Redesigning a nanobody against a MarR-type domain

The target is an HTH marR-type domain-containing protein from Halobacteria.

Target sequence: MGSPGRKKDVSDMEILRAIQTIPGPAFLTSELADRIGLSRQGTSRRLHDLEEEGLLATKKAGGRRLWWLTYDGERRLAEDSS

Starting nanobody, numbered sequentially: EVQLVESGGGLVQAGGSLRLSCAASGSISSILVMGWYRQAPGKQRVVVASITSDGSTIYSNSVKGRFTISRDNAKNTVYLQMNSLKPEDTAVYYCWLLKESSKHYWGQGTQVTVSS

Folding the sequences together gives this model.
């Protein structure tokens, strides 16, 4: 049975792979939300979790929050595909 | 709508330096970030460096301390100074930008080849 509070079972690796489909090296929360089918709020929570793990980095610029893969995030993707 | 023109690529020996330039023209208001990514043959693209609209810089660990990104706001041009080049830096380098509208733009790329 699923635990209370779970909305969608999207893995961290699925999220990291979806980030690779975004055309640039940095992206906005809404771009990822569209790709993984989560709400913007749910996507933001998952992105902050990945940032706390050191797989993503983030910065505010121009009133928007930018995200990008760290070296560890890129390495995680490369290791998983081998 | 937005055109990005890269220049400055070429062939250089390991330990050498190159300076890349990328000029943005067209509908260039509301740019959030400009930067560079690179792609070697048969490999995925990787982030190299970016500079935000407020001047903050972002570097991948593989280039930190060797590469410096800078911006000339009057010309909407970014520069990538690449020092202490290594053969693993060999790739096509693409200028890229992201606007507040979520639109991404990139150039045709410039080849950098570092011989050992």
């Amino acid at each position: 049975m699923g635990s209370p509070g779970r909305k969608k079972d999207v893995s961290d690796m699925e999220i990291l792979r979806a980030i690779q489909t975004i055309p640039g090296p940095a992206f906005l929360t809404s771009e990822l939300a569209d790709r993984i089918g989560l709400s913007r709020q749910g996507t933001s929570r998952r992105l902050h979790d990945l940032e706390e793990e050191g797989l993503l980095a983030t910065k505010k610029a121009g009133g928007r929050r930018l995200w990008w893969l760290t070296y560890d995030g890129e390495r995680r993707l490369a290791e998983d595909s081998s | 709508e937005v055109q990005l023109v890269e220049s400055g690529g070429g062939l250089v020996q390991a330990g050498g330096s190159l300076r890349l330039s990328c000029a943005a023209s067209g509908s260039i208001s509301s740019i959030l970030v400009m930067g560079w990514y690179r792609q070697a043959p048969g490999k995925q693209r990787v982030v190299v460096a970016s500079i935000t609209s407020d001047g903050s810089t972002i570097y991948s660990n593989s280039v930190k301390g060797r590469f410096t990104i800078s911006r000339d706001n009057a010309k909407n041009t970014v520069y990538l100074q690449m020092n202490s080049l290594k053969p693993e830096d060999t790739a096509v380098y693409y200028c890229w930008l992201l606007k507040e509208s979520s639109k991404h733009y990139w150039g045709q790329g410039t080849q950098v080849t570092v011989s050992s």

The structures are models, so every effect on binding is computed rather than measured.

1. The nanobody's L32, in CDR1, lies against target L28, G62 and R64, and its S56, in CDR2, meets target K59. What follows from L32N with S56G? Prediction: affinity decreases. N32 only grazes target L28 and R64, and G56 has no lasting contact. Both side chains probably supplied useful packing, and a new contact between framework V47 and target W68 does not compensate.

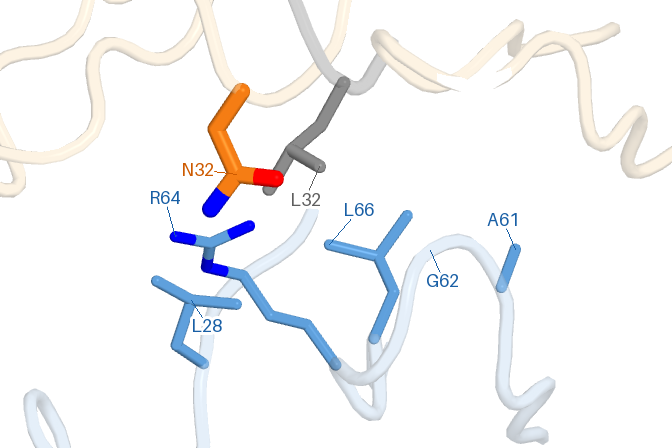
L32N near target L28, G62 and R64, with the old side chain gray, the new one orange and target residues blue. Throughout, dashed lines are the polar contacts of just the one model drawn; the text follows the consensus of the predictions, so the two can differ.

2. In CDR3, S102 rests on target E31. How does S102Y fare alongside L32G, which removes the side chain facing target L28, G62 and R64? Prediction: binding is reduced. Y102 reaches target L28 and hydrogen-bonds to target S30, but G32 loses touch, and nanobody E100 loses its backbone hydrogen bond to target R64. These losses may outweigh what tyrosine adds.

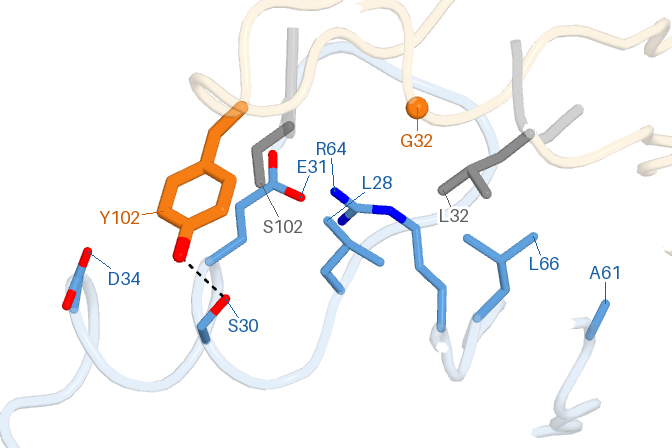
S102Y and L32G beside target L28, S30, E31 and R64.

3. V33, in CDR1, touches target L66, while H104, in CDR3, contacts target P23 and G24 and hydrogen-bonds to target E31. What do V33A and H104F do? Prediction: the pair is highly damaging, leaving no reliable binding arrangement. Alanine offers less nonpolar surface and phenylalanine cannot make histidine's hydrogen bond, so either could be responsible.

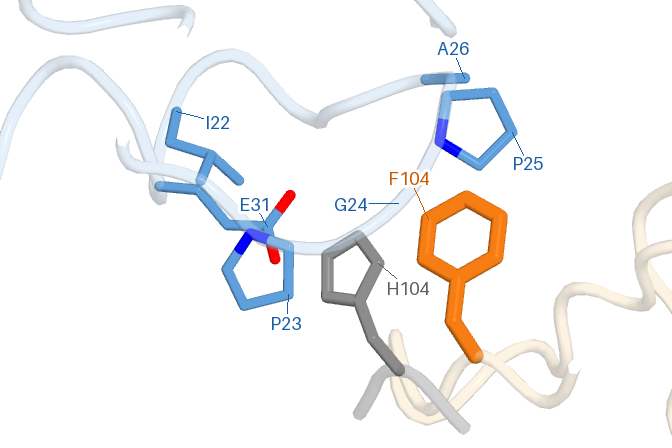
H104F beside target P23, G24 and E31.

4. D54, in CDR2, just brushes target K60, and S102 contacts target E31. What is the effect of D54E with S102A? Prediction: affinity increases, and this variant becomes the parent sequence. E54 hydrogen-bonds to the target's G62 backbone, perhaps helped by its extra length. A102 still meets target E31, suggesting the hydroxyl is dispensable, and nanobody V47 gains contact with target W68.

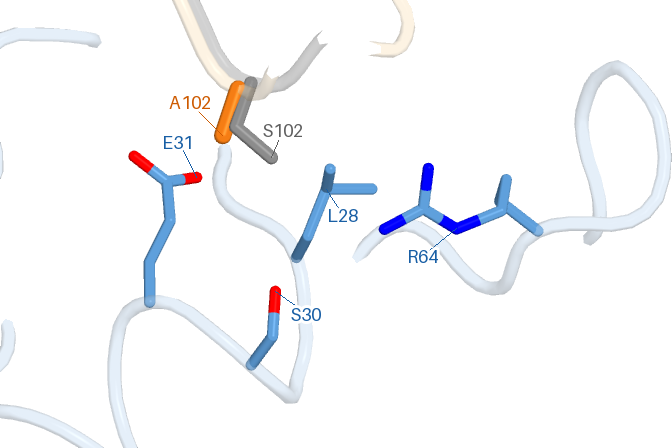
S102A next to target E31, L28 and S30.

5. L32 now contacts target L28 and R64, and CDR3's E100 bonds to target R64 through its own backbone. Where do L32M and E100A lead? Prediction: binding is greatly reduced. Yet M32 touches target L28, A61, R64 and L66, and A100 keeps the backbone bond. The contacts do not explain the decline.

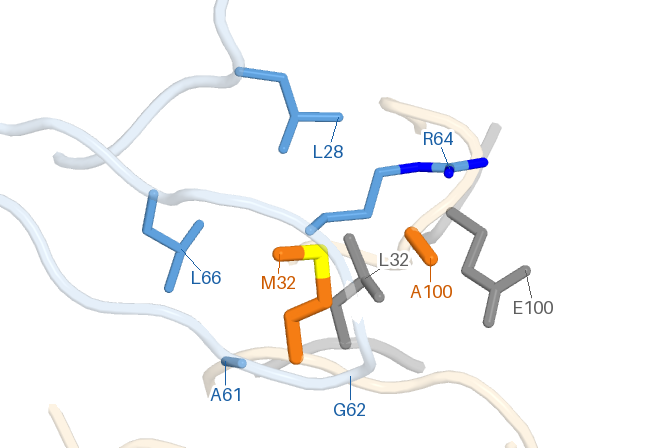
L32M and E100A near target L28, A61, R64 and L66.

6. I58, in CDR2, lies against target K59 and W68. What happens when I58L joins L32P, at the position touching target L28 and R64? Prediction: the variant is far inferior by the score, and its placement is uncertain. Proline may distort CDR1, although leucine's different branching at 58 could also disturb the fit.

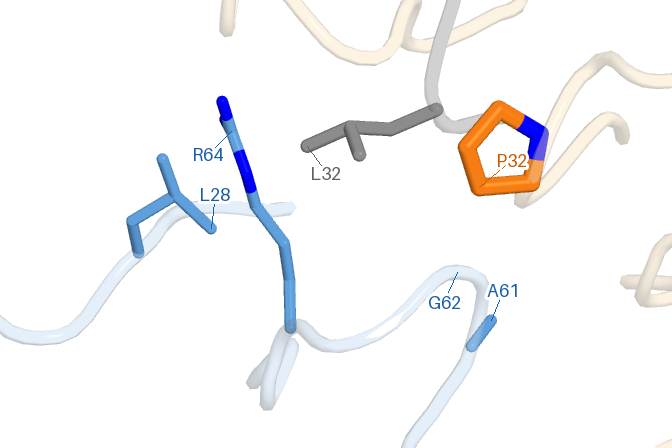
L32P beside target L28, G62 and R64.

7. S53, in CDR2, grazes target G62, and E100 has its backbone bond to target R64. How do S53I and E100R compare with the parent sequence? Prediction: they are advantageous, and both are carried forward. I53 only skims target A61 and G62. R100 keeps the bond, adds one to the target's G62 backbone and lies against target R64. These additions may offset the two arginines' like charges, though neither mutation is tested alone.

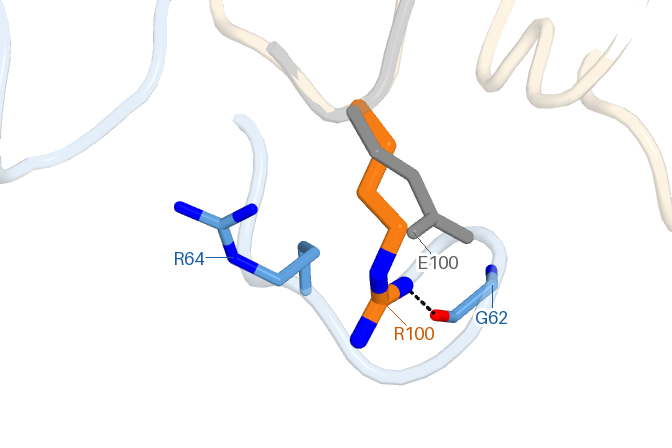
E100R with target G62 and R64.

8. L32 now meets target L28, A61, G62 and R64, and T52, in CDR2, also touches target A61. What comes of L32Q and T52W? Prediction: affinity decreases sharply, and the model settles on no dependable complex. Glutamine brings a polar group to a largely nonpolar patch, and tryptophan may crowd the target strand carrying A61.

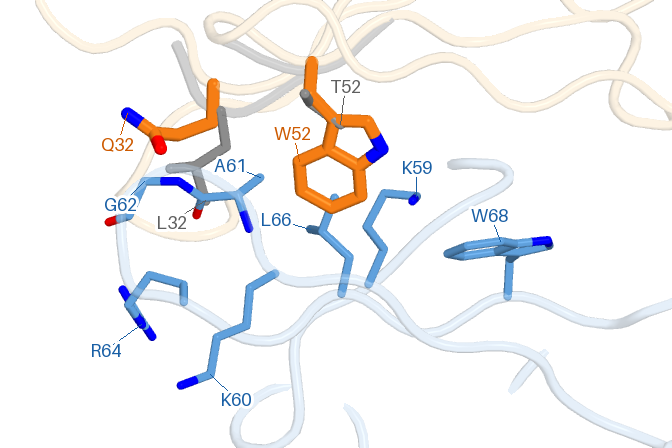
L32Q and T52W laid onto the parent's pose, near target A61, G62 and R64.

9. R100 bonds to target G62 and R64, while H104 touches target P23 and bonds to target E31. How does R100E with H104F perform? Prediction: the combination is severely damaging, with no trustworthy pose. Glutamate at 100 allowed a defined complex earlier, so suspicion falls more on the loss of histidine's polar ring.

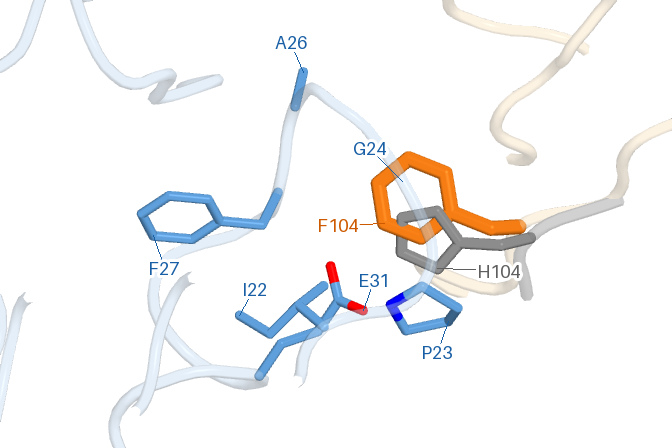
H104F laid onto the parent's pose, beside target P23 and E31.

10. E54 contacts target A61 and bonds to the target's G62 backbone, and H104 spans target P23 and E31. What about E54S with H104N? Prediction: binding is strongly reduced, and the nanobody cannot be placed with confidence. Both replacements can form hydrogen bonds, but they may lack the reach or shape these sites need.

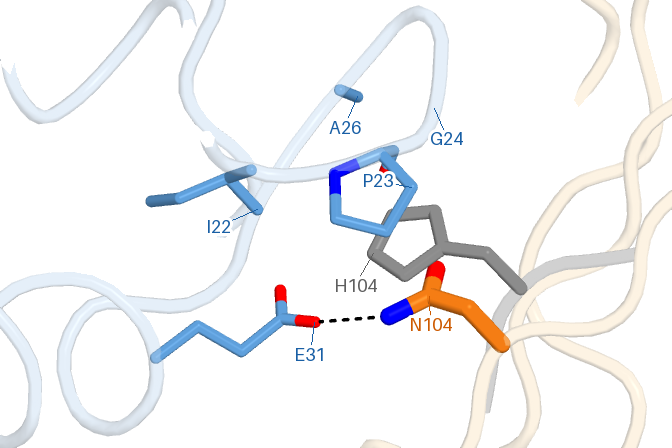
H104N near target P23, G24 and E31.

11. E54 and R100 both bond to the target's G62 backbone, and R100 also engages target R64. What results from restoring the starting residues through E54D and R100E? Prediction: affinity decreases. D54 still bonds to target G62 but leaves target A61, E100 retains only its backbone bond, and nanobody L32 loses target G62. A looser hold on this turn seems to matter more than placing an opposite charge near target R64.

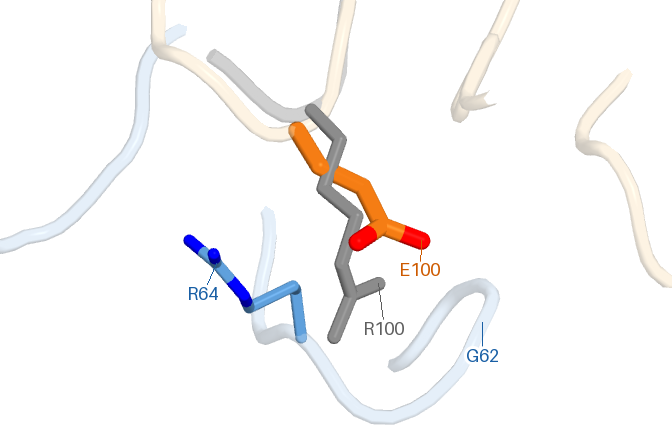
R100E beside target G62 and R64.

12. T52 sits against target A61, and H104 against target P23 and E31. How does the interface respond to T52V and H104I? Prediction: the variant is much inferior by the score and lacks a convincing pose. Valine keeps threonine's shape without its hydroxyl, while isoleucine cannot hydrogen-bond to target E31. Either polar group may be needed.

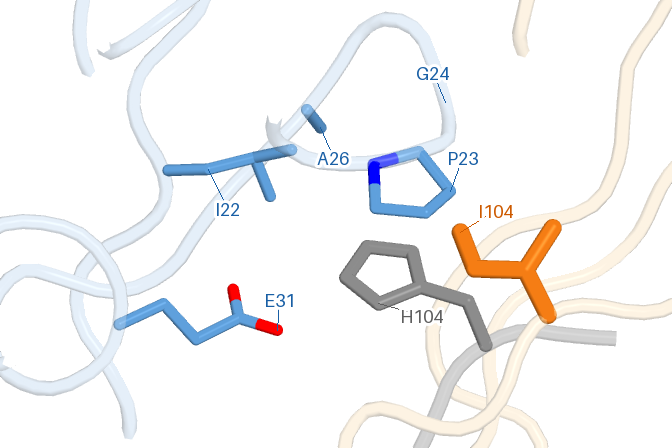
H104I next to target P23 and E31.

13. W96, in CDR3, covers target G24, P25 and A26, and R100 engages target G62 and R64. What do W96F and R100S bring? Prediction: binding is improved, making this the new parent sequence. F96 contacts only target P25, and S100 keeps just the backbone bond to target R64. Elsewhere, nanobody L32 trades target G62 for L66, and framework Q44 and R45 gain target A78 and P25, respectively, while nanobody S56 loosens from target K59. The smaller residues may let the nanobody settle differently, and serine removes a like-charge pairing.

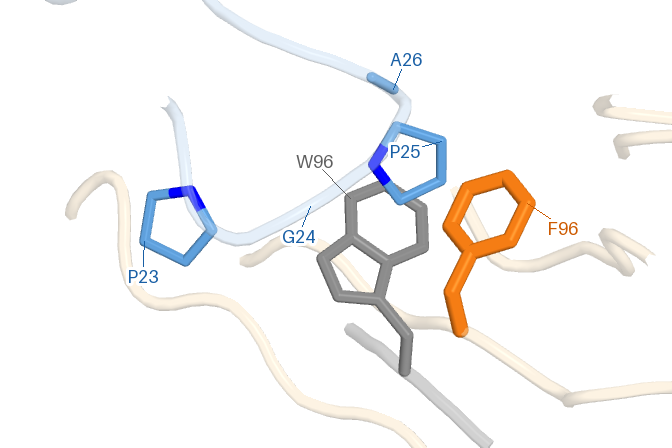
W96F beside target G24, P25 and A26.

14. T52 touches target A61, and A102 touches target E31. How do T52H and A102P turn out? Prediction: affinity decreases steeply, with no well-defined complex. Histidine may fit poorly in threonine's space, or proline may bend CDR3 out of position.

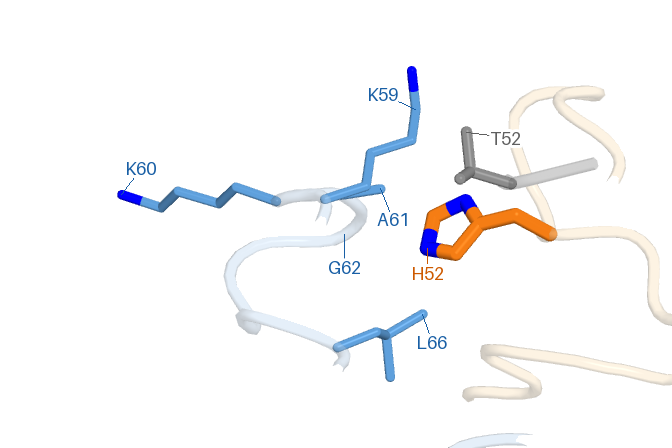
T52H near target K59, A61 and G62.

15. S56 has only a glancing contact with target K59, and S100 makes the backbone bond to target R64. What changes with S56L and S100N? Prediction: they are very damaging. L56 does rest on target K59, and N100 adds hydrogen bonds to target R64 and the G62 backbone. However, nanobody Q44, R45 and L98 lose contact with target A78, P25 and F27, respectively, so the local gains may cost the wider fit.

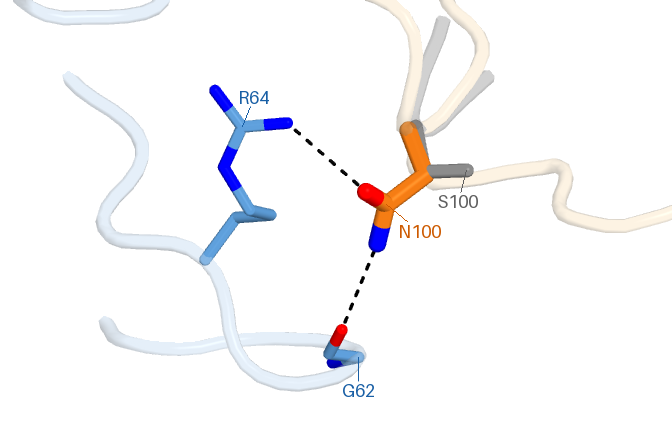
S100N with target G62 and R64.

16. E54 holds target A61 and G62, while L98, in CDR3, lies on target A26 and F27. What is the outcome of E54D with L98V? Prediction: binding is much reduced, and the docking becomes unreliable. Since D54 permitted a defined complex before, valine's shorter reach is the likelier cause, though both may contribute.

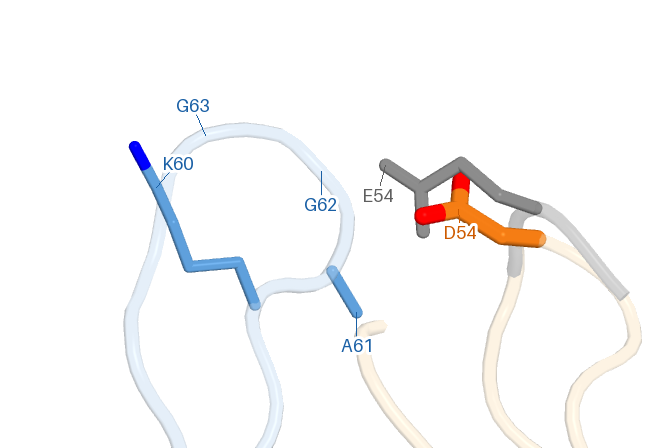
E54D near target K60, A61 and G62.

17. L32 contacts target A61, R64 and L66, and F96 contacts target P25. What do L32Y and F96L yield? Prediction: the variant is far inferior by the score, and no credible arrangement emerges. Tyrosine may be too bulky for leucine's site, and position 96 loses the flat ring that suits packing against proline.

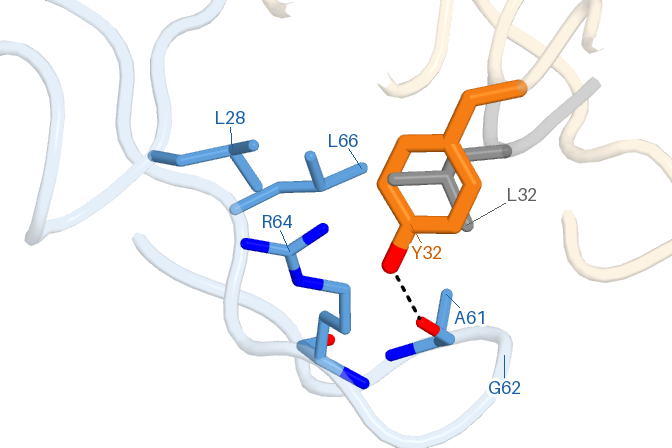
L32Y beside target A61, R64 and L66.

The best design is variant 13, which differs from the start by S53I, D54E, W96F, E100S and S102A. Its modelled interface is confident, and its predicted binding is greatly improved over the starting nanobody.

Final sequence: EVQLVESGGGLVQAGGSLRLSCAASGSISSILVMGWYRQAPGKQRVVVASITIEGSTIYSNSVKGRFTISRDNAKNTVYLQMNSLKPEDTAVYYCFLLKSSAKHYWGQGTQVTVSS

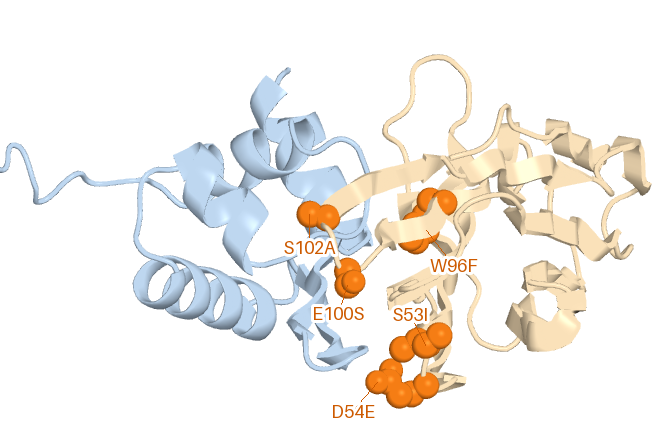
The final complex, with the target pale blue, the nanobody pale orange and side chains that differ from the start as orange spheres.

The predictions favor a binder that covers two parts of this target. At the target loop from I22 to F27, they favor aromatic and nonpolar side chains: nanobody Y37, V47 and F96 on P25, W106 on P23, and L98 on A26 and F27. Nanobody R45 bonds to this loop's backbone, and H104 links the loop to target E31 through a hydrogen bond, with a small alanine at 102 nearby.

At the target strands from K59 to W68, they favor aliphatic packing from nanobody L32, V33 and I58, a compact threonine at 52, and glutamate at 54 reaching the target's G62 backbone. Position 100 bonds to target R64 through its backbone and needs no acidic side chain; serine serves in the best design.

The predictions argue against replacing nanobody L32, T52 or H104, introducing prolines at 32 or 102, and adding local contacts at the expense of the wider fit. Because every mutation comes paired with another, these single-position preferences remain inferences.